# Designing a minibinder for a helix-turn-helix regulator

How does a small protein grip a surface where a little exposed hydrocarbon lies among polar and charged groups? Covering the hydrocarbon is favorable, but neighboring groups that lose their water need new partners. That was the problem posed by this site on a helix-turn-helix transcriptional regulator from Actinomycetes.

The target sequence, possibly one domain of the protein: MAISLAGRLAERGDVPLGTGCPMDRTLRAIGNRTALLLVREVFYGTSRFDALAKRVGVSEAVAAQRLRELVEVGVLTKEPYRDPGQRTRQAYVLTDAGRDLLPVVVALVQWGAAHTEGTAPRRTHVGCGEPVEVELRCAAGHVVGEADLELGTA

The starting 64-residue minibinder: ESLWDQYDRLFREAAEAGLDDDDLNALQASLKAAGHGFSEDFDPEELRIFNAALARLVERRRAQ

Predicted complex (target, then binder):
Amino acid sequence: MAISLAGRLAERGDVPLGTGCPMDRTLRAIGNRTALLLVREVFYGTSRFDALAKRVGVSEAVAAQRLRELVEVGVLTKEPYRDPGQRTRQAYVLTDAGRDLLPVVVALVQWGAAHTEGTAPRRTHVGCGEPVEVELRCAAGHVVGEADLELGTA
Amino acid sequence: ESLWDQYDRLFREAAEAGLDDDDLNALQASLKAAGHGFSEDFDPEELRIFNAALARLVERRRAQ
């Protein structure tokens, strides 16, 4: 069973969607392994450059470049900070657009926990303690599965 | 071209040549073993050394 397609999506034949596809545009912006791991660490509360590089386990050069790209595309912004007796440095924080990646990050973790080997951290609701899962819902609150989803252009 | 502009360009060229972040992590590890650091302050001399090494790596990959 597959997602239903409508409009130009149903009629496209073998033509690639290219940059007309928002998923392709998303991957061009953030589709780097290190970049997504850095975003995860910022959600976990890490903001300082040295801690980000260490906790992701990458070189400072790679961390610096991926952080610069995340700022350029608007996922992160830089805020200056200064510890007493030290020079001004940069902290990285989520923008509003970056905060919209929370469901994406959680979905990646959820998929990895279910389909790859290894330990996985627990994801629980602070209010009731029950596990948190990503799922699709329509505006009326129905859970939407693959057979219940239609994609179209108008 | 500033050192940061050169840095940005070399990362794009590295990707075009098929180098990934693991290759670049290994490059910096070899520079650290040779006594060349990379601080969060983005020291210009550290950037010059890294950029030169990355340019050589890109050139070697393209020759293969």

The structures and binding effects described here, however plausible, were all computed and never measured.

In the starting model, the binder's first helix lay against target residues A61, V62, Q65 and R68. Its second helix made polar contacts with the target's N32, T34, S59, E60 and R66. A binder loop reached the target's F49, A61 and R89, and the third helix also touched A61. A script chose the mutations, and each trial was built on and compared with the best design so far, the incumbent. Mutations always refer to the binder.

Trial 1. Variant L24Y was predicted to be affinity-lowering. L24, in helix 2, had only grazed the target's S59 and V62, and with tyrosine there the binder could not be placed reliably. There may have been too little room for a rigid ring, however light the original contact. The starting design remained the incumbent.

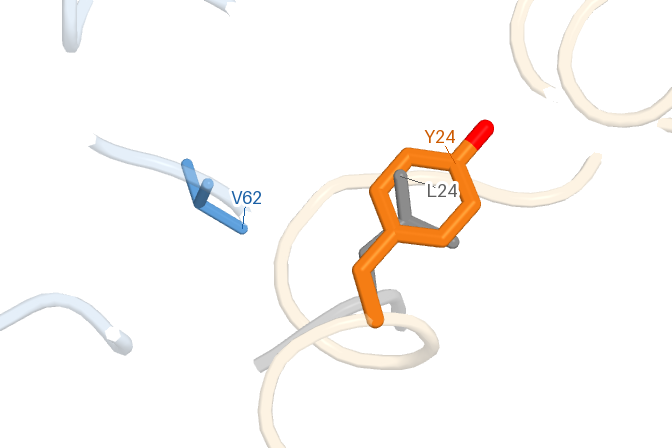
L24Y beside target V62, with the old side chain in gray, the new one in orange and the target in blue. These views use one predicted model apiece and draw its polar contacts as dashes; the text counts only contacts that most of the models share.

Trial 2. For F11E + D41W + F50R, the computed call was far worse. F11 in helix 1 had rested on target V62 and Q65, F50 in helix 3 had covered target A61, and loop residue D41 had brushed target R87 and R89. No dependable binding arrangement emerged. Placing charges over small hydrophobic side chains was plausibly costly, although the bulky tryptophan may also have contributed.

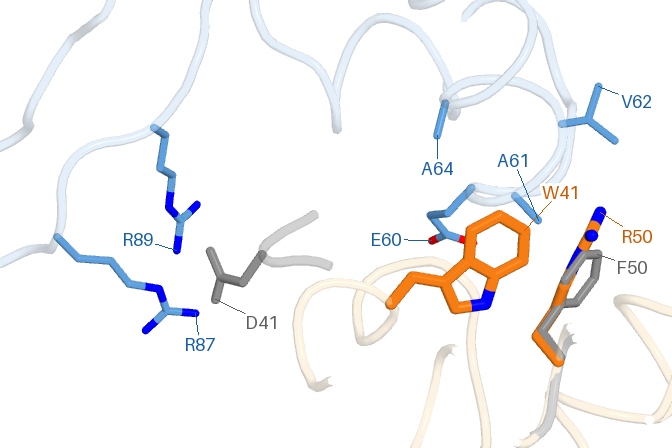
D41W and F50R overlaid on the earlier pose, near target A61, V62, R87 and R89.

Trial 3. Owing to W4F, the modelled complex strengthened. Both the old and new rings, in helix 1, lay against target R68. Aromatic faces suit arginine's flat, positively charged end, but the unchanged contact did not explain why the smaller ring did better. W4F was carried forward in the new incumbent.

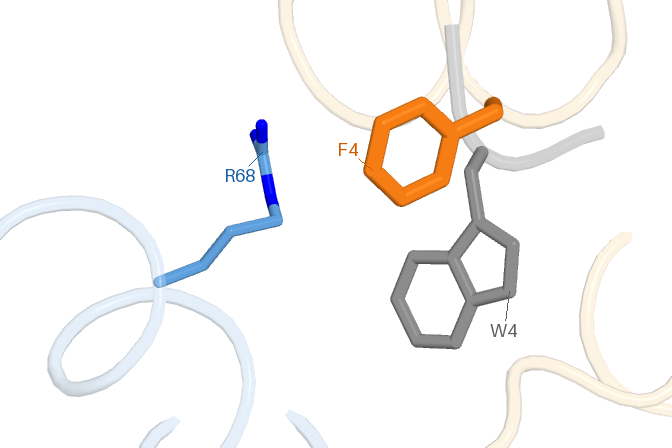
W4F next to target R68.

Trial 4. Y7L + Q28K + F38M was predicted to strongly disfavor complex formation. In helix 1, Y7 had hydrogen-bonded to the target backbone and leaned on target Q65. Q28 in helix 2 had bonded to target S59, E60 and the backbone of E60 and A61, while loop residue F38 covered those last residues. The variant had no trustworthy pose. Lysine might look attractive near a glutamate, but it cannot both donate and accept hydrogen bonds as glutamine does, which may have been part of the loss.

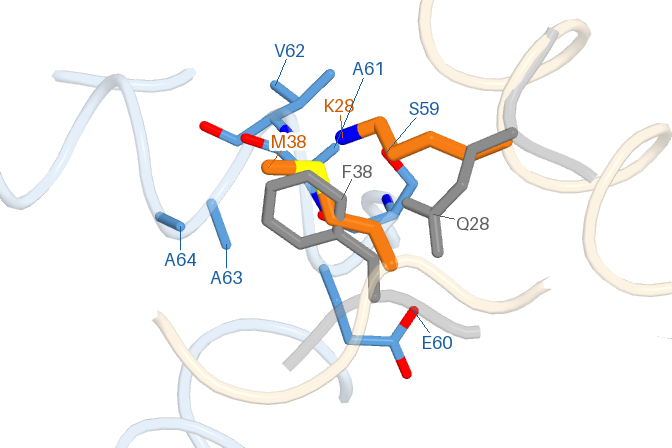
Q28K and F38M overlaid on the earlier pose, with target residues S59 through A64.

Trial 5. Incorporating F4L + D21I + F38I was expected to reduce affinity sharply. D21 in helix 2 had formed a salt bridge with target R66, hydrogen-bonded to target N32 and T34, and touched target V62. Isoleucine could offer none of that polar chemistry. The other mutations removed the rings lying on target R68, E60 and A61, and with the binder's position now uncertain, the damage could not be apportioned.

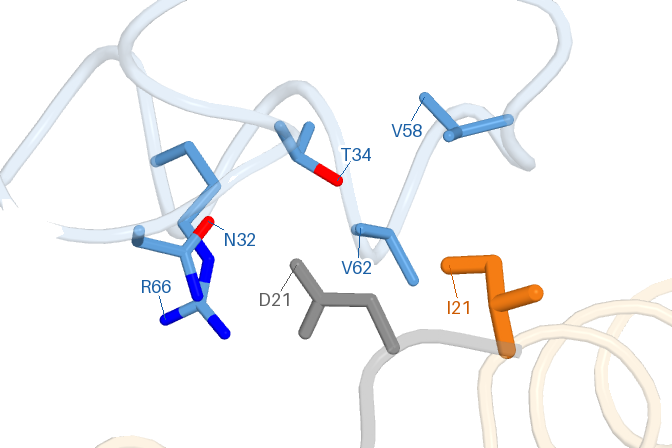
D21I among target N32, T34, V58, V62 and R66.

Trial 6. F11L + E40R + F50N, paired with the target, was computed to be highly unfavorable. The rings of F11 and F50 had covered target V62, Q65 and A61, and loop residue E40 had rested against target F49. No convincing complex was found. Less hydrophobic cover was one possible cause, and a new positive charge near target R89 was another.

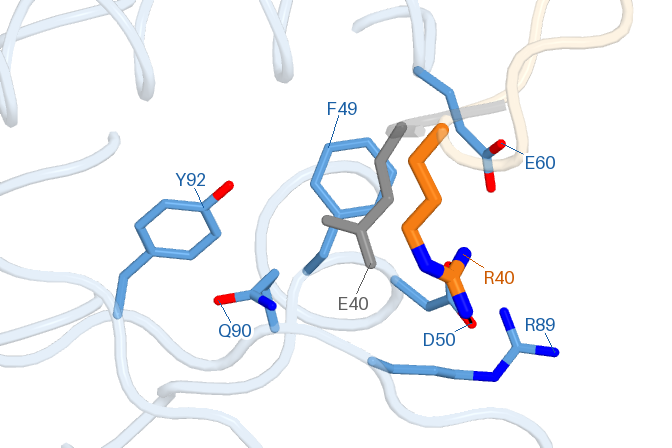
E40R with surrounding target residues, including F49, D50, E60 and R89.

Trial 7. Variant F4I + F38G was predicted to be strongly affinity-lowering. F4 had lain on target R68 and F38 on target E60 and A61, whereas the variant's contacts could not be established. Isoleucine lacks a flat face for arginine, and glycine both removes a side chain and loosens a loop, so either mutation could have hurt.

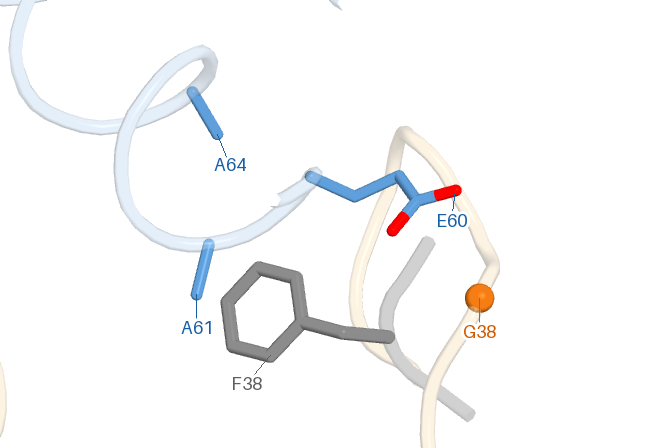
F38G overlaid on the earlier pose, beside target E60, A61 and A64.

Trial 8. For F4Q + D8S + F38K, the computed call was much worse. D8 in helix 1 had hydrogen-bonded to target Q65 and paired with target R68, so that arginine lost its acidic partner and the binder's F4 ring together. Lysine also replaced the ring over target E60 and A61. The binder found no reliable placement, and no single mutation could be blamed.

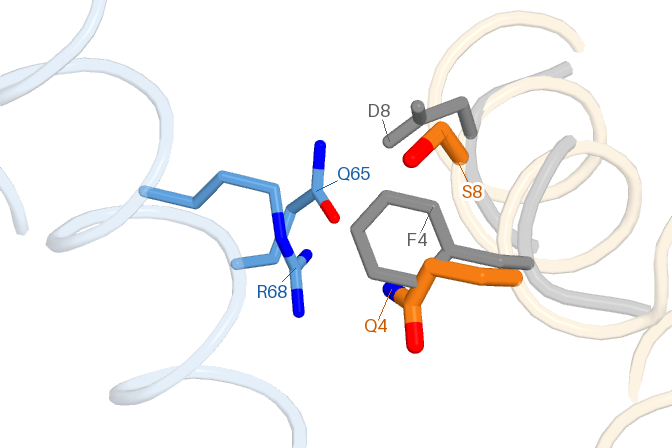
D8S and F4Q near target Q65 and R68.

Trial 9. Owing to Y7K + F38L + E40D, the modelled complex weakened greatly. K7 hydrogen-bonded to target Q65 but lost tyrosine's packing there and its bond to the target backbone at A61. L38 still touched target A61 but no longer E60, and the binder's F4 came off target R68. D40 stayed against target F49 and gained a salt bridge with target R89, apparently too little to offset the lost packing. The W4F design remained the incumbent.

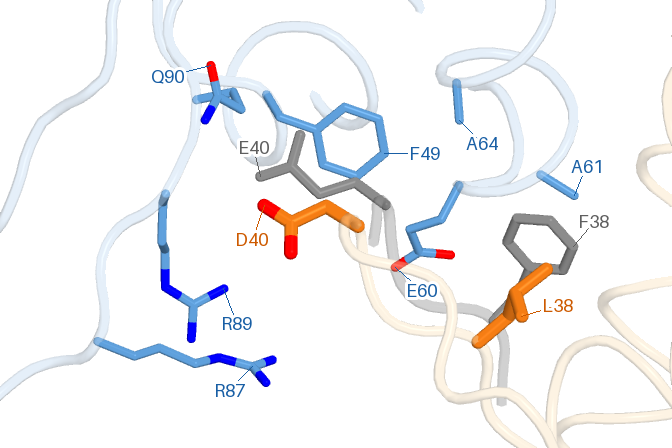
E40D and F38L with nearby target residues, including F49, E60, A61 and R89.

Trial 10. Y7M + D8S was predicted to favor complex formation. M7 gave up tyrosine's hydrogen bonding but still lay against target Q65. S8 kept the hydrogen bond to that glutamine and lost the salt bridge to target R68, which paired with the binder's D5 instead. Elsewhere, binder E40 settled against target R89, though close to the like-charged target D50. A flexible methionine and a small serine may have let helix 1 sit more comfortably while D5 supplied the charge. Both mutations joined the incumbent.

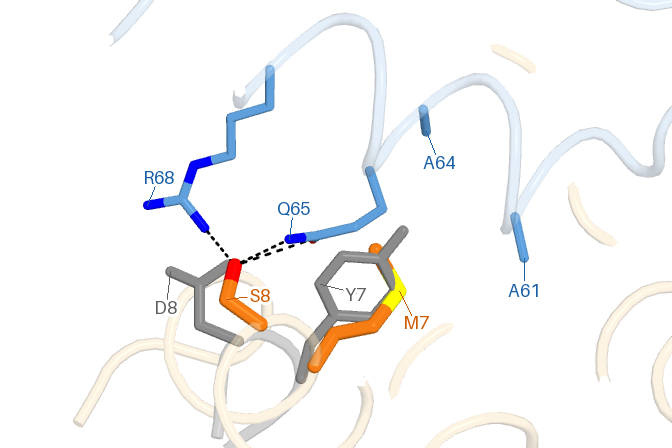
Y7M and D8S alongside target A61, A64, Q65 and R68.

Trial 11. Incorporating P44A + E46D + V58I was expected to boost affinity. None of these helix 3 positions made lasting contact with the target, before or after. The neighboring loop changed, however: binder F42 replaced F38 on target E60 and A61, and binder E40 left target F49. Removing a proline may have let the loop rearrange, but the mutations were not tested separately. All three were carried forward.

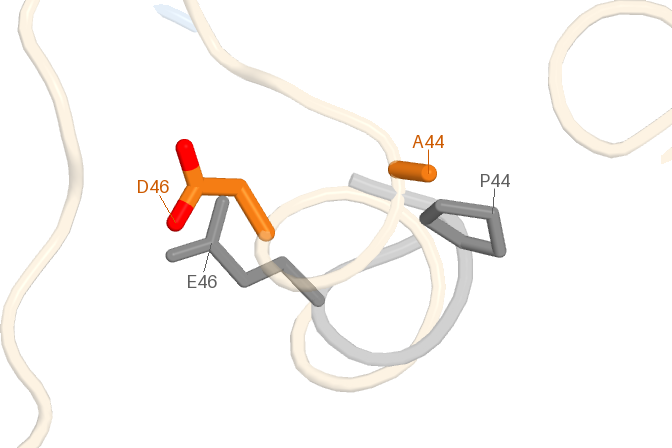
P44A and E46D, with no target residue close enough to be drawn.

Trial 12. F4Y + Q28R + D41E, paired with the target, was computed to be very unfavorable. F4 had held target R68 through packing and a backbone hydrogen bond, Q28 had bonded along target S59, E60 and A61, and D41 had by now formed salt bridges with target R87 and R89. The variant gave no credible pose. Q28R was the most drastic chemical change and, like the earlier lysine, may have fitted poorly where an amide had sat, though neither was tried alone.

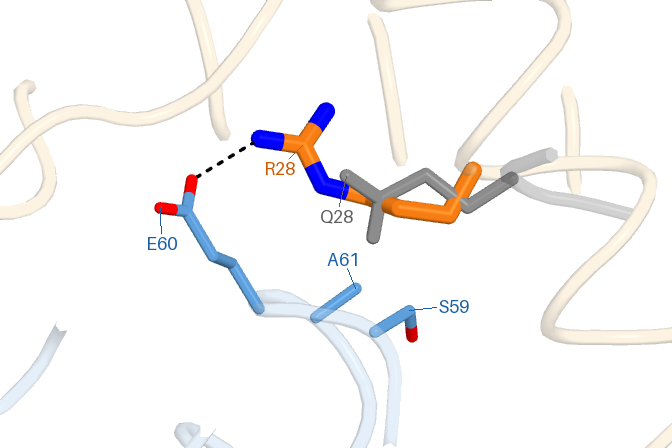
Q28R beside target S59, E60 and A61.

Trial 13. Variant D5N + M7Y + F11L was predicted to be severely affinity-lowering. In helix 1, N5 lost the salt bridge to target R68, Y7 regained its bond to the target backbone at A61, and L11 touched target A61 and Q65 where phenylalanine had spanned V62, Q65 and R66. The binder shifted: its F4 picked up contacts with target Q65 and E69 but lost its backbone hydrogen bond with R68, and its D21 let go of target N32 and T34. Changes in one helix thus seemed to disturb the polar contacts of another.

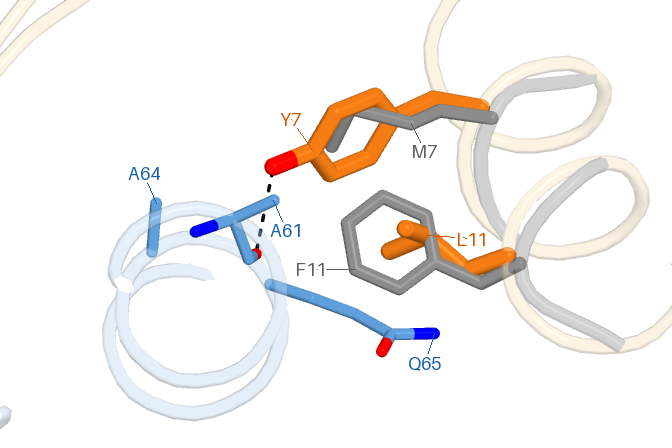
F11L and M7Y near target A61, A64 and Q65, with the old binder overlaid on the new pose.

Trial 14. For D21S, the computed call was far worse. This mutation alone left the binder without a dependable pose. Aspartate had linked target N32, T34 and R66 while resting on V62, and serine is shorter and uncharged. Polarity alone appeared insufficient, suggesting that this position needed the carboxylate's charge, reach or both, a reading also consistent with the trial containing D21I.

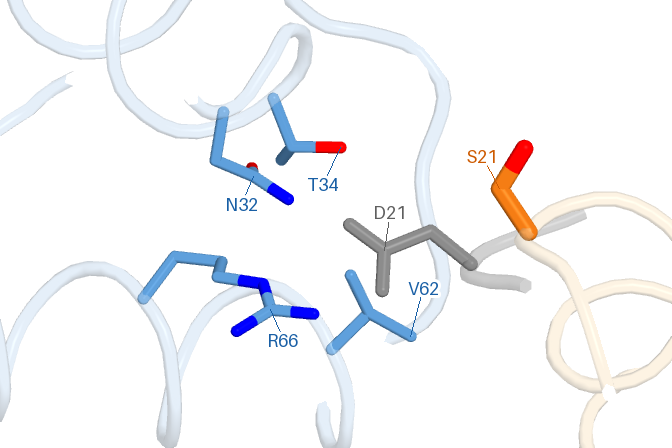
D21S overlaid on the earlier pose, among target N32, T34, V62 and R66.

Trial 15. F4Y + M7I + F11V was predicted to heavily disfavor complex formation. Y4 preserved phenylalanine's contacts with target R68. But I7 only skimmed target Q65, where methionine had packed, and V11 lost target V62 and scarcely reached Q65 and R66. Binder L24 gained a contact with target V62 without rescuing the design. The short, beta-branched side chains probably struggled to span the gap, and they also tend to suit helices less well.

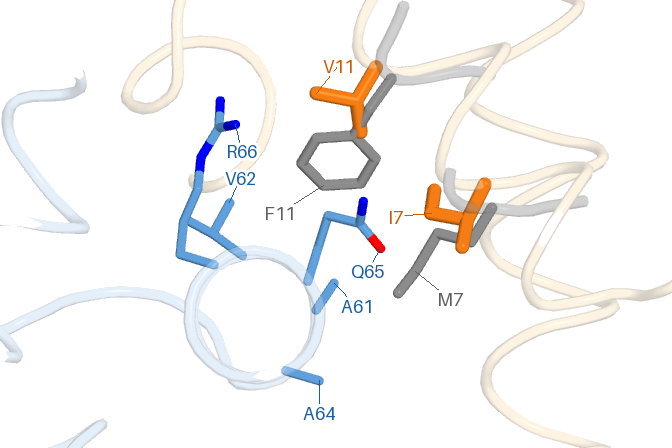
F11V and M7I facing target A61, V62, A64, Q65 and R66.

Trial 16. Incorporating K32H was expected to reduce affinity. K32 in helix 2 had formed a salt bridge with target E60, whereas histidine made no persistent contact. In the loop, binder F38 returned to target A61 and binder F42 moved from there to target A64. Being shorter and mostly neutral, histidine was presumably a poor partner for the glutamate. The incumbent stayed.

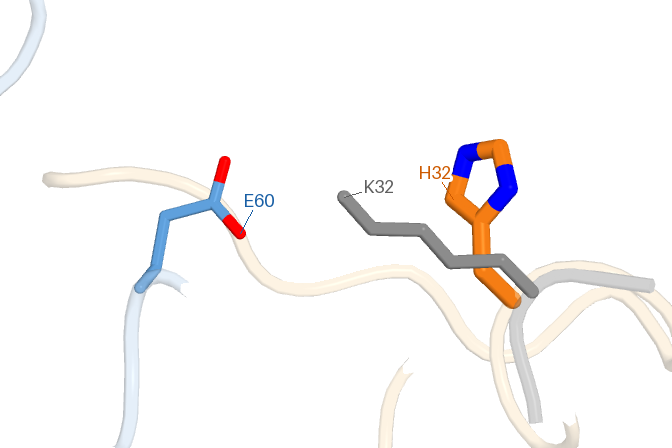
K32H near target E60.

The best design came from trial 11 and carried W4F + Y7M + D8S + P44A + E46D + V58I. It was predicted to bind far better than the starting design, with a confidently modelled interface.

Its sequence: ESLFDQMSRLFREAAEAGLDDDDLNALQASLKAAGHGFSEDFDAEDLRIFNAALARLIERRRAQ

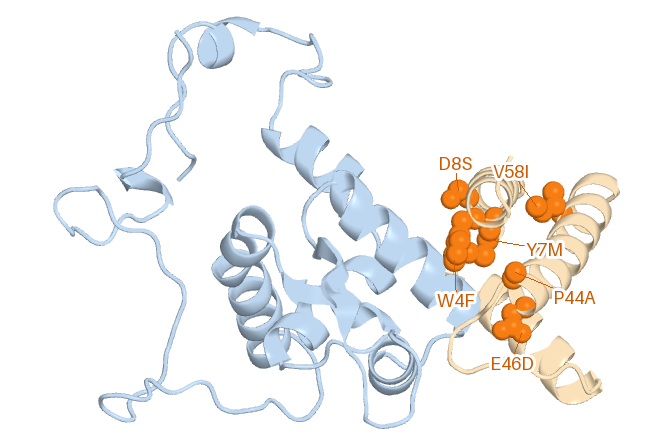
The whole final complex, with the target in pale blue, the binder in pale orange and side chains that differ from the start as orange spheres.

For this target, the predictions favored hydrophobic cover surrounded by well-matched polar groups. In binder helix 1, that meant phenylalanine at position 4 against target R68, with D5 supplying a negative charge. It also meant M7 and S8 together at target Q65, and a large ring at position 11 across target V62, Q65 and R66. Binder F42 and F50 covered target A61, while the acidic loop residues E40 and D41 met the target's basic R87 and R89 patch.

In helix 2, single mutations gave the clearest support to aspartate at position 21, facing target N32, T34 and R66, and lysine at position 32, facing target E60. Between them, the amides of binder N25, which was never varied, and Q28 hydrogen-bonded around target S59.

The predictions argued against removing the charge at binder position 21 or 32 and against tyrosine at 24. More tentatively, because these mutations came only in combinations, they discouraged shrinking F11, stripping the rings from 4, 38 or 50, and placing a positive charge at 28 or 40.